Reading a nanobody interface with a DUF1150 family protein

The target, a DUF1150 family protein from Rhodobacterales (possibly one domain of it): MQATQENTHADDNRLAYVKTVDVAALPQDVQDSAEGHTQLYAVHNDTGEQLALVADRRLAFVLARQNDYTPVAVH

The starting nanobody: QVQLVETGGGLVQAGGSLRLSCAASGNVTSDNTMGWYRQAPGKQRELVAAILPRGNTVYADSVQGRFTISRDNAKNAVYLQMNSLTPEDTAVYFCNAVLFRRNRGGRARAYWGQGTQVTVSS

Predicted complex (target, then binder):
């Protein structure tokens, strides 16, 4: 039975990673949809699947929480 | 593909009101986070307001209490009521839709309208 620091991570499979993405590094079809931005905020799950692509950082965090994820920033 | 069309922009005097509309092609307003962004000349596009599928809302600090986002899922439409306008609100306003996805192999998508100009004269 695990009784250490791992109990504080009961929702590890609900982590979402919010990453700042340079628009210039994205596929062209995504760049076309990023008008007026040089950066977007990608939300990923722990297997690397993209859950959302959001143009406002605060909104990316709110959106993840509203979908029952615990968002964390990554660099 | 989703198409978003903004209407309702125009010229208004400071202190006035304006209502923006965003018509969506297809039945997307219930499942997407719908939002309004604005871009003034020489500036980056910034979030103004968003409404999530569950109905909670997010506003920029500069518009809190003056602007109201709302949604009519039966009409596939999202609205922005703008009151107490000031010249600093002058911008092109864009409608946006973001789907939060969990399906395997899927990729989240965001959609933008072409924008509608709002000009607030002093």
């Amino acid at each position: 039975m695990q009784a250490t620091q791992e109990n504080t991570h009961a929702d590890d499979n609900r982590l979402a990673y919010v990453k700042t993405v340079d628009v210039a590094a994205l596929p062209q079809d995504v760049q076309d949809s990023a008008e007026g931005h040089t950066q977007l905020y990608a939300v990923h799950n722990d297997t690397g699947e993209q859950l959302a692509l959001v143009a406002d950082r605060r909104l990316a965090f709110v959106l993840a929480r509203q979908n029952d994820y615990t968002p964390v920033a990554v660099h | 593909q989703v198409q978003l069309v903004e209407t309702g922009g125009g010229l208004v005097q400071a202190g006035g009101s304006l209502r923006l509309s965003c018509a969506a092609s297809g039945n997307v307003t219930s499942d997407n986070t719908m939002g309004w962004y604005r871009q003034a000349p020489g500036k980056q596009r910034e979030l103004v307001a968003a409404i999530l599928p569950r109905g909670n809302t997010v506003y920029a600090d500069s518009v809190q209490g003056r602007f109201t986002i709302s949604r009519d899922n039966a009409k596939n439409a999202v609205y922005l009521q703008m009151n107490s306008l000031t010249p600093e609100d002058t911008a092109v306003y864009f409608c946006n839709a973001v789907l939060f996805r969990r399906n395997r192999g899927g990729r989240a998508r965001a959609y933008w309208g072409q924008g509608t100009q709002v000009t607030v004269s002093s």

The binder's CDR2 lies against a target helix bearing Leu59, Val62, Leu63 and Gln66. CDR3 reaches the target strand around Leu51 and Ala52, while CDR3 and framework residues meet the stretch from Asp29 to Thr38. All structures and binding effects here are computed, not measured.

Numbering is sequential along each chain, not by an antibody scheme. Mutations are always in the binder, and each trial is compared with the reference, the best design so far.

Trial 1. Arg101Trp+Gly105Ile alters CDR3, where Arg101 makes a backbone-to-backbone hydrogen bond with target Leu51 and Gly105 has no lasting contact. The variant is thought to leave the binder far less able to bind. No reliable pose emerges, so the cause is uncertain, though added bulk or lost glycine flexibility could disturb the loop.

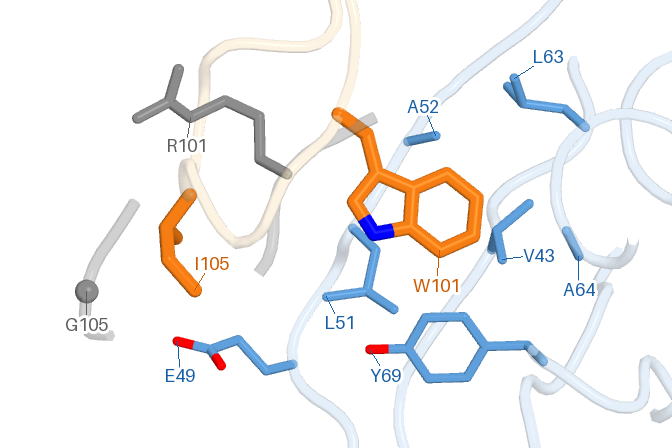
Arg101Trp+Gly105Ile near target Glu49, Leu51 and Tyr69, with old side chains gray, new ones orange and target residues blue. These views use one predicted model apiece and draw its polar contacts as dashes; the description keeps to bonds found in a majority of the models.

Trial 2. Val98Gln+Arg101Ser replaces that same arginine and a valine that grazes target Ala52, Leu53, Val54 and Leu63. The predicted grip loosens greatly, again without a dependable pose. Polar glutamine may suit this greasy patch poorly, but both trials so far also remove Arg101, so the blame cannot be assigned.

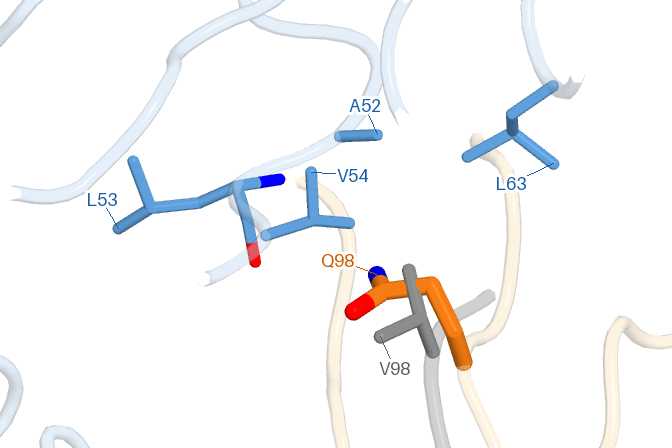
Val98Gln beside target Ala52, Leu53, Val54 and Leu63.

Trial 3. Val58Tyr+Arg107Ile changes a CDR2 valine resting on target Val62 and a CDR3 arginine salt-bridged to target Asp29. This is likely a far poorer binder than the reference, and it cannot be placed with confidence. Isoleucine cannot keep the charge pair, and tyrosine may crowd the helix.

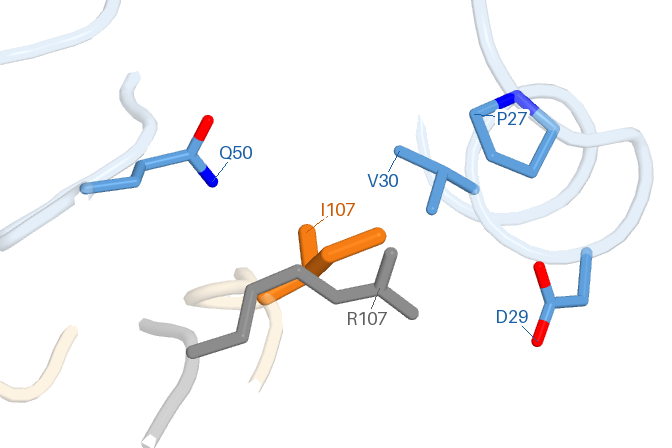
Arg107Ile with target Pro27, Asp29, Val30 and Gln50.

Trial 4. In Val98Asn+Gly106Asp, the valine lightly touches the target strand and the glycine has no stable partner. This sequence is predicted to bind more loosely. Asn98 packs on target Val54, Asp106 finds no partner, and binder Ala108 loses its packing on target Gln50 and Ala52. As with glutamine, an amide may be costly in these nonpolar surroundings.

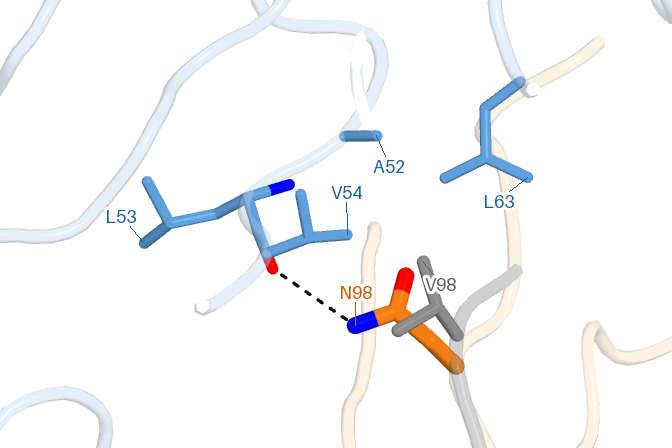
Val98Asn beside target Ala52, Leu53, Val54 and Leu63.

Trial 5. Asn56Lys+Ala110Leu replaces an asparagine hydrogen-bonded to target Gln66 and an alanine that brushes target Ser33 and Leu53. Where these mutations are made, predicted affinity climbs, and the variant becomes the reference. Lys56 gives up the hydrogen bond but lies along target Val62 and Gln66, while Leu110 lightly touches target Leu53 and Ala55. Binder Arg54 also gains a salt bridge with target Asp68. The longer side chains may cover more surface, though neither is tested alone.

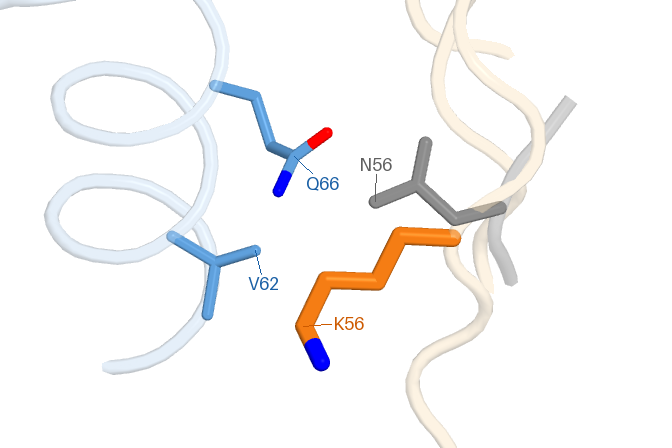
Asn56Lys with target Val62 and Gln66.

Trial 6. Val58Met+Phe100His changes the valine on target Val62 and a phenylalanine nestled among target Leu51, Ala52, Leu63, Asn67 and Tyr69. Under this pair, computed binding is worse. Met58 spreads onto target Arg58 and Leu59. His100 hydrogen-bonds to the backbone of target Leu51 but keeps its packing only on Leu63, suggesting that a smaller, polar ring fills this pocket poorly.

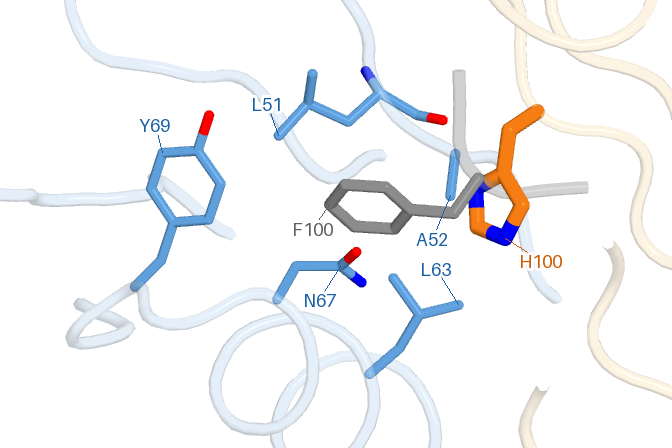
Phe100His among target Leu51, Ala52, Leu63, Asn67 and Tyr69.

Trial 7. Asp31Thr+Leu99Lys replaces a CDR1 aspartate with no regular contact and a leucine that skims target Leu51 and Ala52. The variant is thought to be better able to bind, and it is carried forward as the reference. Neither new residue adds a contact, but binder Arg101 and Arg102 now hydrogen-bond to the backbone of target Gln50 and Asn67, respectively. The effect may be indirect, through loop shape or a more positive charge near an acidic target.

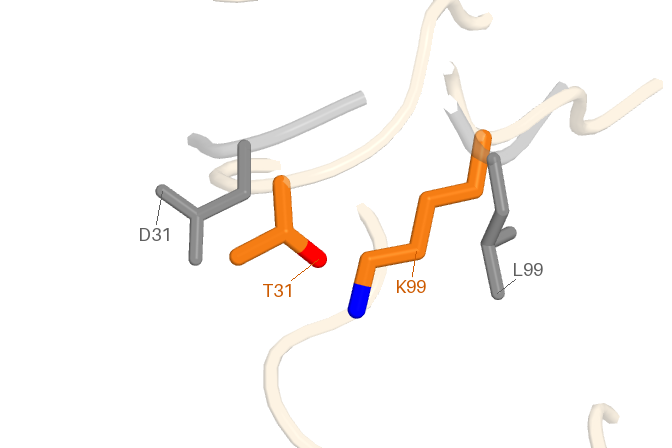
Leu99Lys and Asp31Thr, with no target residue close enough to be drawn.

Trial 8. Ala50Leu+Phe100Tyr enlarges a CDR2 alanine lying against target Leu59 and adds a hydroxyl to the ring that contacts target Leu51, Leu63, Asn67 and Tyr69. The modelled grip loosens sharply, and no trustworthy pose remains. Either site may lack room for the extra atoms.

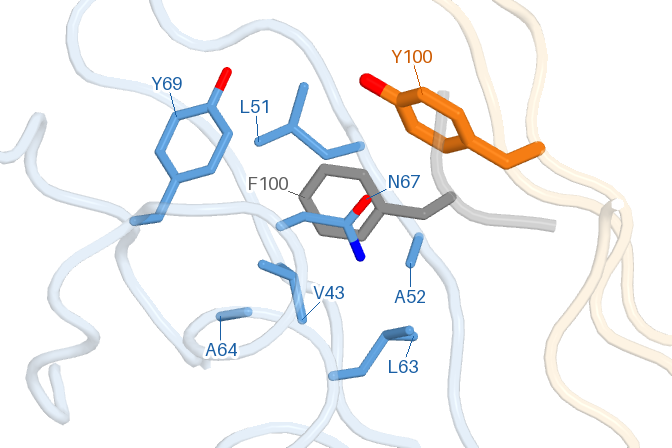
Phe100Tyr laid onto the earlier design's pose, among target Leu51, Leu63, Asn67 and Tyr69.

Trial 9. Ala108Asn+Arg109Tyr changes an alanine packed on target Gln50 and Ala52 and an arginine salt-bridged to target Asp29. The result is likely a better binder, and it takes over as the reference. Asn108 hydrogen-bonds to both the backbone and side chain of target Gln50. Tyr109 hydrogen-bonds to target Asp29 and lies across Asp29, Val30 and Ser33, while binder Leu110 settles onto target Val54 and Ala55. Broader packing and new hydrogen bonds plausibly outweigh the lost charge pair.

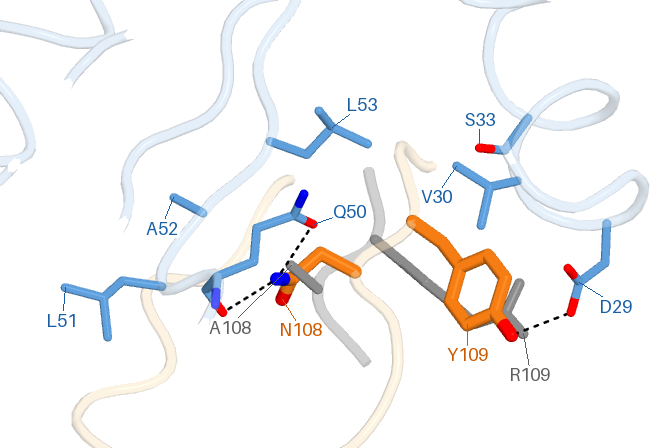
Ala108Asn+Arg109Tyr with target Asp29, Val30, Ser33, Gln50 and Ala52.

Trial 10. Arg102Leu+Tyr109Phe replaces an arginine that now only grazes target Leu51, Asn67 and Tyr69, and removes the hydroxyl bonded to target Asp29. This sequence is expected to bind about as tightly, so the reference stands. Leu102 makes no lasting contact, while Phe109 still covers target Asp29, Val30 and Ser33. The ring appears to matter more than its hydrogen bond.

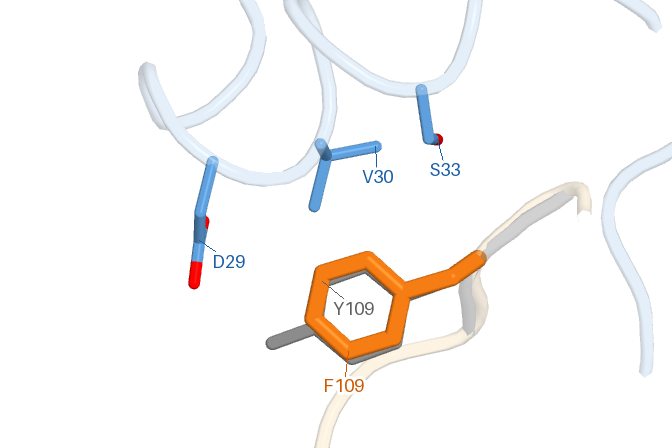
Tyr109Phe over target Asp29, Val30 and Ser33.

Trial 11. Phe100Ile+Leu110Ile alters the pocket phenylalanine and a leucine that now packs on target Leu40, Leu53, Val54 and Ala55, with a backbone hydrogen bond to Ser33. With these mutations, predicted affinity slips. Ile100 no longer reaches target Tyr69, and Ile110 keeps the packing but loses the hydrogen bond. Both remain hydrophobic, so shape probably matters at one site or both.

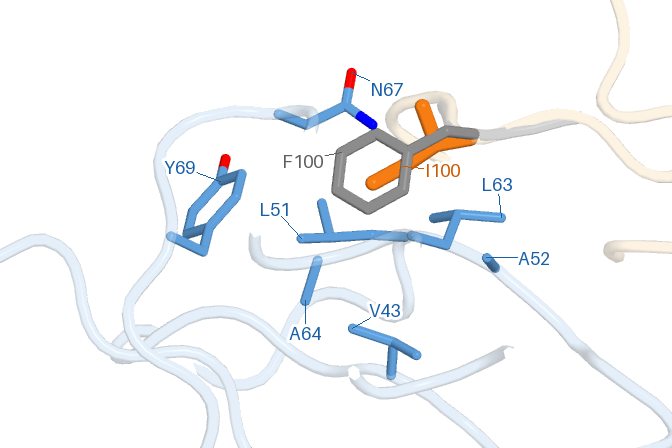
Phe100Ile among target Leu51, Ala52, Leu63, Asn67 and Tyr69.

Trial 12. Lys56Arg+Tyr59Pro changes the lysine along target Val62 and Gln66 and a tyrosine whose backbone hydrogen-bonds to target Arg58. Under this pair, computed binding is essentially unaffected, and the reference stays. The new residues keep those contacts, although the salt bridges from binder Arg54 and Asp61 disappear. Arginine presumably offers the same long stem as lysine, and a backbone bond need not depend on the tyrosine ring.

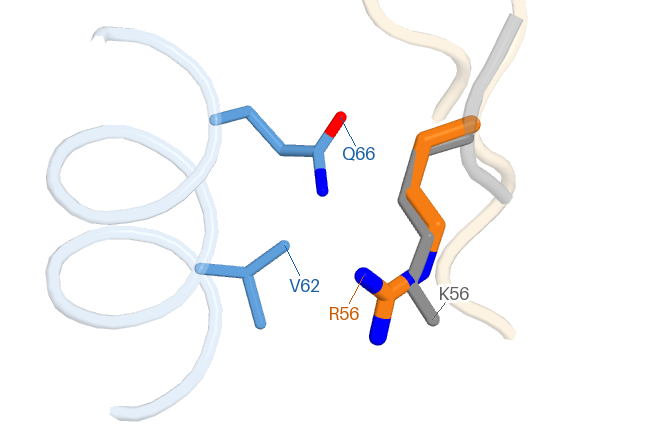
Lys56Arg with target Val62 and Gln66.

Trial 13. Val58Ile+Phe100Ser lengthens the valine on target Val62 and removes the ring between target Leu51 and Leu63. The variant is thought to be far less able to bind. Ile58 adds packing on target Leu59, but Ser100 holds no steady contact, and binder Arg101 loses its backbone bond to target Leu51. An emptied pocket is the likeliest cause, in keeping with the other replacements of Phe100.

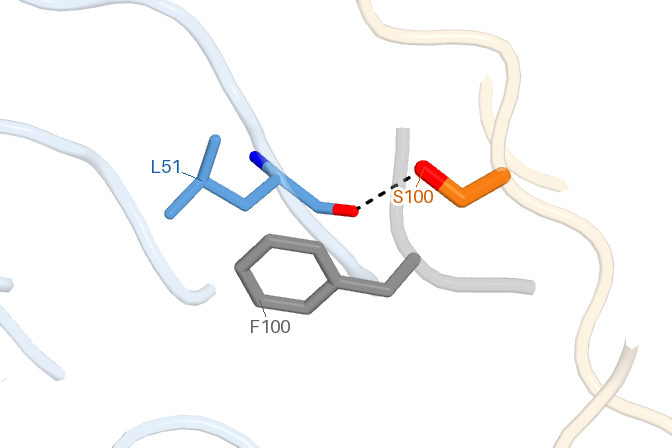
Phe100Ser near target Leu51, with the old binder laid onto the new pose.

Trial 14. Arg102Leu+Leu110Met changes the lightly engaged arginine and the leucine on target Leu40, Leu53, Val54 and Ala55. The predicted grip loosens. Leu102 again has no partner, Met110 loses target Leu53, and binder Tyr109 loses target Ser33. Since Arg102Leu was tolerated in trial 10, suspicion falls on methionine, which may fit this hollow less snugly.

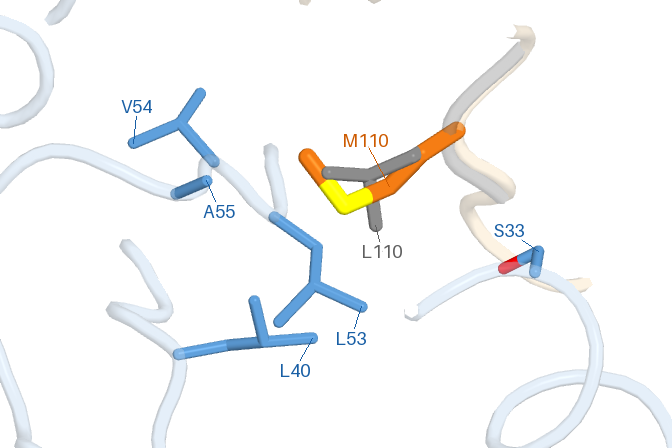
Leu110Met with target Ser33, Leu40, Leu53, Val54 and Ala55.

Trial 15. Arg102Asp+Tyr109Ser reverses the charge of the arginine near target Leu51 and removes the ring covering target Asp29, Val30 and Ser33. This is likely a poorer binder than the reference. Asp102 just brushes target Leu51, Ser109 loses its hold, and binder Asn108 loses its bond to the backbone of target Gln50. The contrast with Phe109 points to the missing ring, although the new charge may contribute.

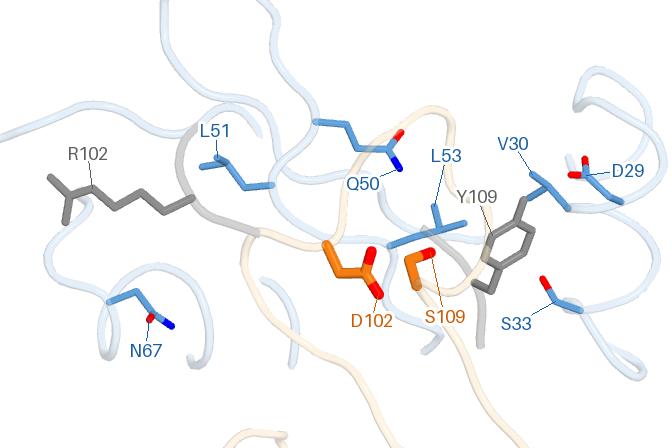
Tyr109Ser and Arg102Asp with target Asp29, Val30, Ser33, Leu51 and Asn67.

Trial 16. Arg102Gly+Asn103Asp replaces the same arginine and an asparagine at the edge of target Glu49. The sequence is predicted to bind with much the same tightness, leaving the reference in place. Gly102 makes a backbone hydrogen bond with target Leu51, and Asp103 remains marginal to Glu49. These side chains seem to contribute little.

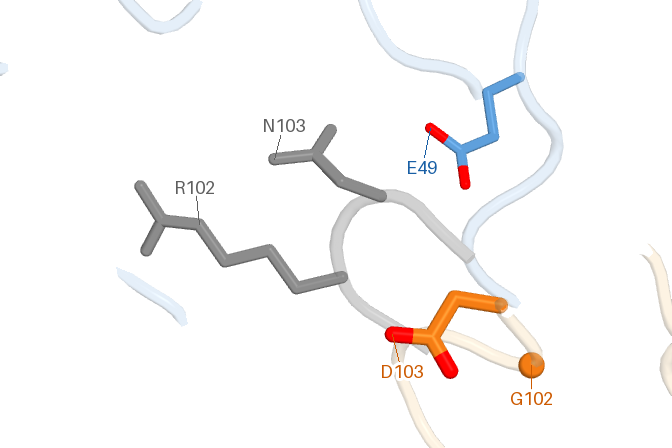
Arg102Gly+Asn103Asp near target Glu49, with the old binder laid onto the new pose.

Trial 17. Leu52Ile+Tyr59Asn changes a CDR2 leucine on target Val62, Leu63 and Gln66 and the tyrosine whose backbone meets target Arg58. With these mutations, modelled affinity is roughly preserved, and the reference is kept. Ile52 and Asn59 reproduce the old contacts, suggesting that this helix face accepts either branched side chain and that position 59 works through its backbone.

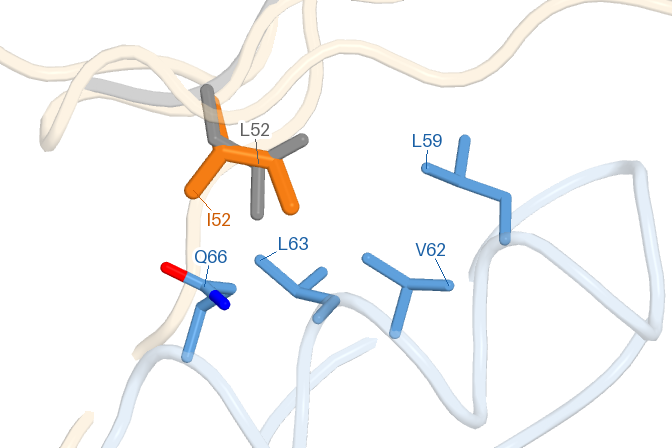
Leu52Ile against target Leu59, Val62, Leu63 and Gln66.

Trial 18. Lys56Leu+Asn108Ala replaces the lysine on target Val62 and Gln66 and the asparagine hydrogen-bonded to target Gln50. Under this pair, computed binding is worse. Leu56 loses target Val62, Ala108 can bond to target Gln50 only through its own backbone, and binder Tyr109 loses packing on target Asp29 and Ser33. Shorter reach at 56 or the missing amide at 108 could each be responsible.

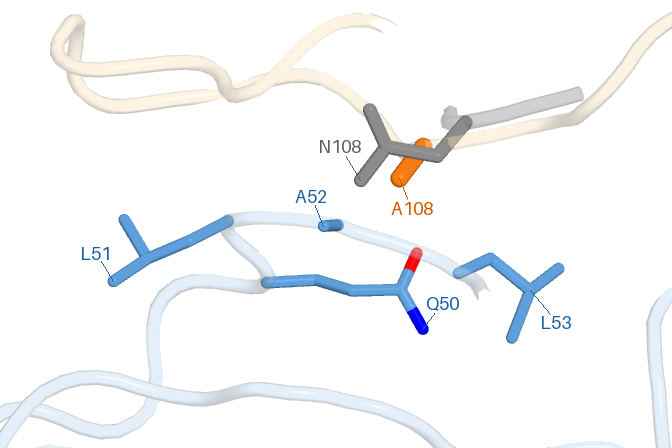
Asn108Ala with target Gln50, Leu51, Ala52 and Leu53.

The best design overall is the trial 9 variant, carrying Asp31Thr+Asn56Lys+Leu99Lys+Ala108Asn+Arg109Tyr+Ala110Leu. It is predicted to bind far better than the start, with a confidently modelled interface.

Its sequence: QVQLVETGGGLVQAGGSLRLSCAASGNVTSTNTMGWYRQAPGKQRELVAAILPRGKTVYADSVQGRFTISRDNAKNAVYLQMNSLTPEDTAVYFCNAVKFRRNRGGRNYLYWGQGTQVTVSS

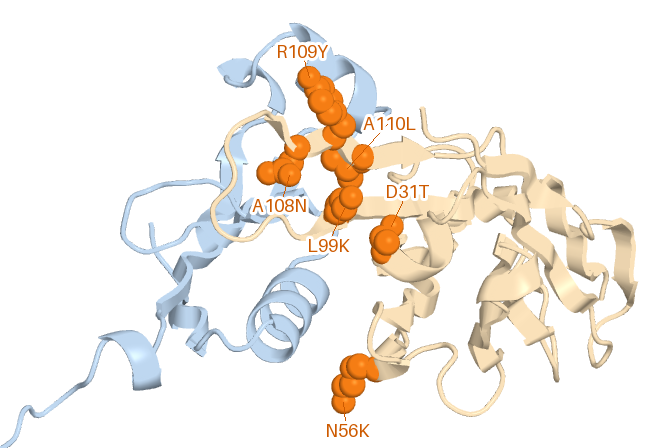
The final complex, with the target pale blue, the binder pale orange and side chains that differ from the start as orange spheres.

The predictions favor a binder anchored by well-fitted hydrophobic side chains in CDR3. These are phenylalanine at 100 between target Leu51, Leu63 and Tyr69, an aromatic ring at 109 over target Val30 and Ser33, and leucine at 110 against target Leu40 and the strand at Leu53 and Val54. Asparagine at 108 suits target Gln50. Along the target helix, they favor leucine or isoleucine at binder position 52 and lysine or arginine at 56. Positions 59, 102 and 103 appear more forgiving.

They argue against replacing Phe100, removing the ring at 109, putting isoleucine or methionine at 110, or placing a polar amide at 98. Binder Ala50, Val58, Arg101 and Arg107 are also best kept, since every variant changing them is predicted to bind less well. All mutations come in pairs, however, so each single-position preference remains an inference.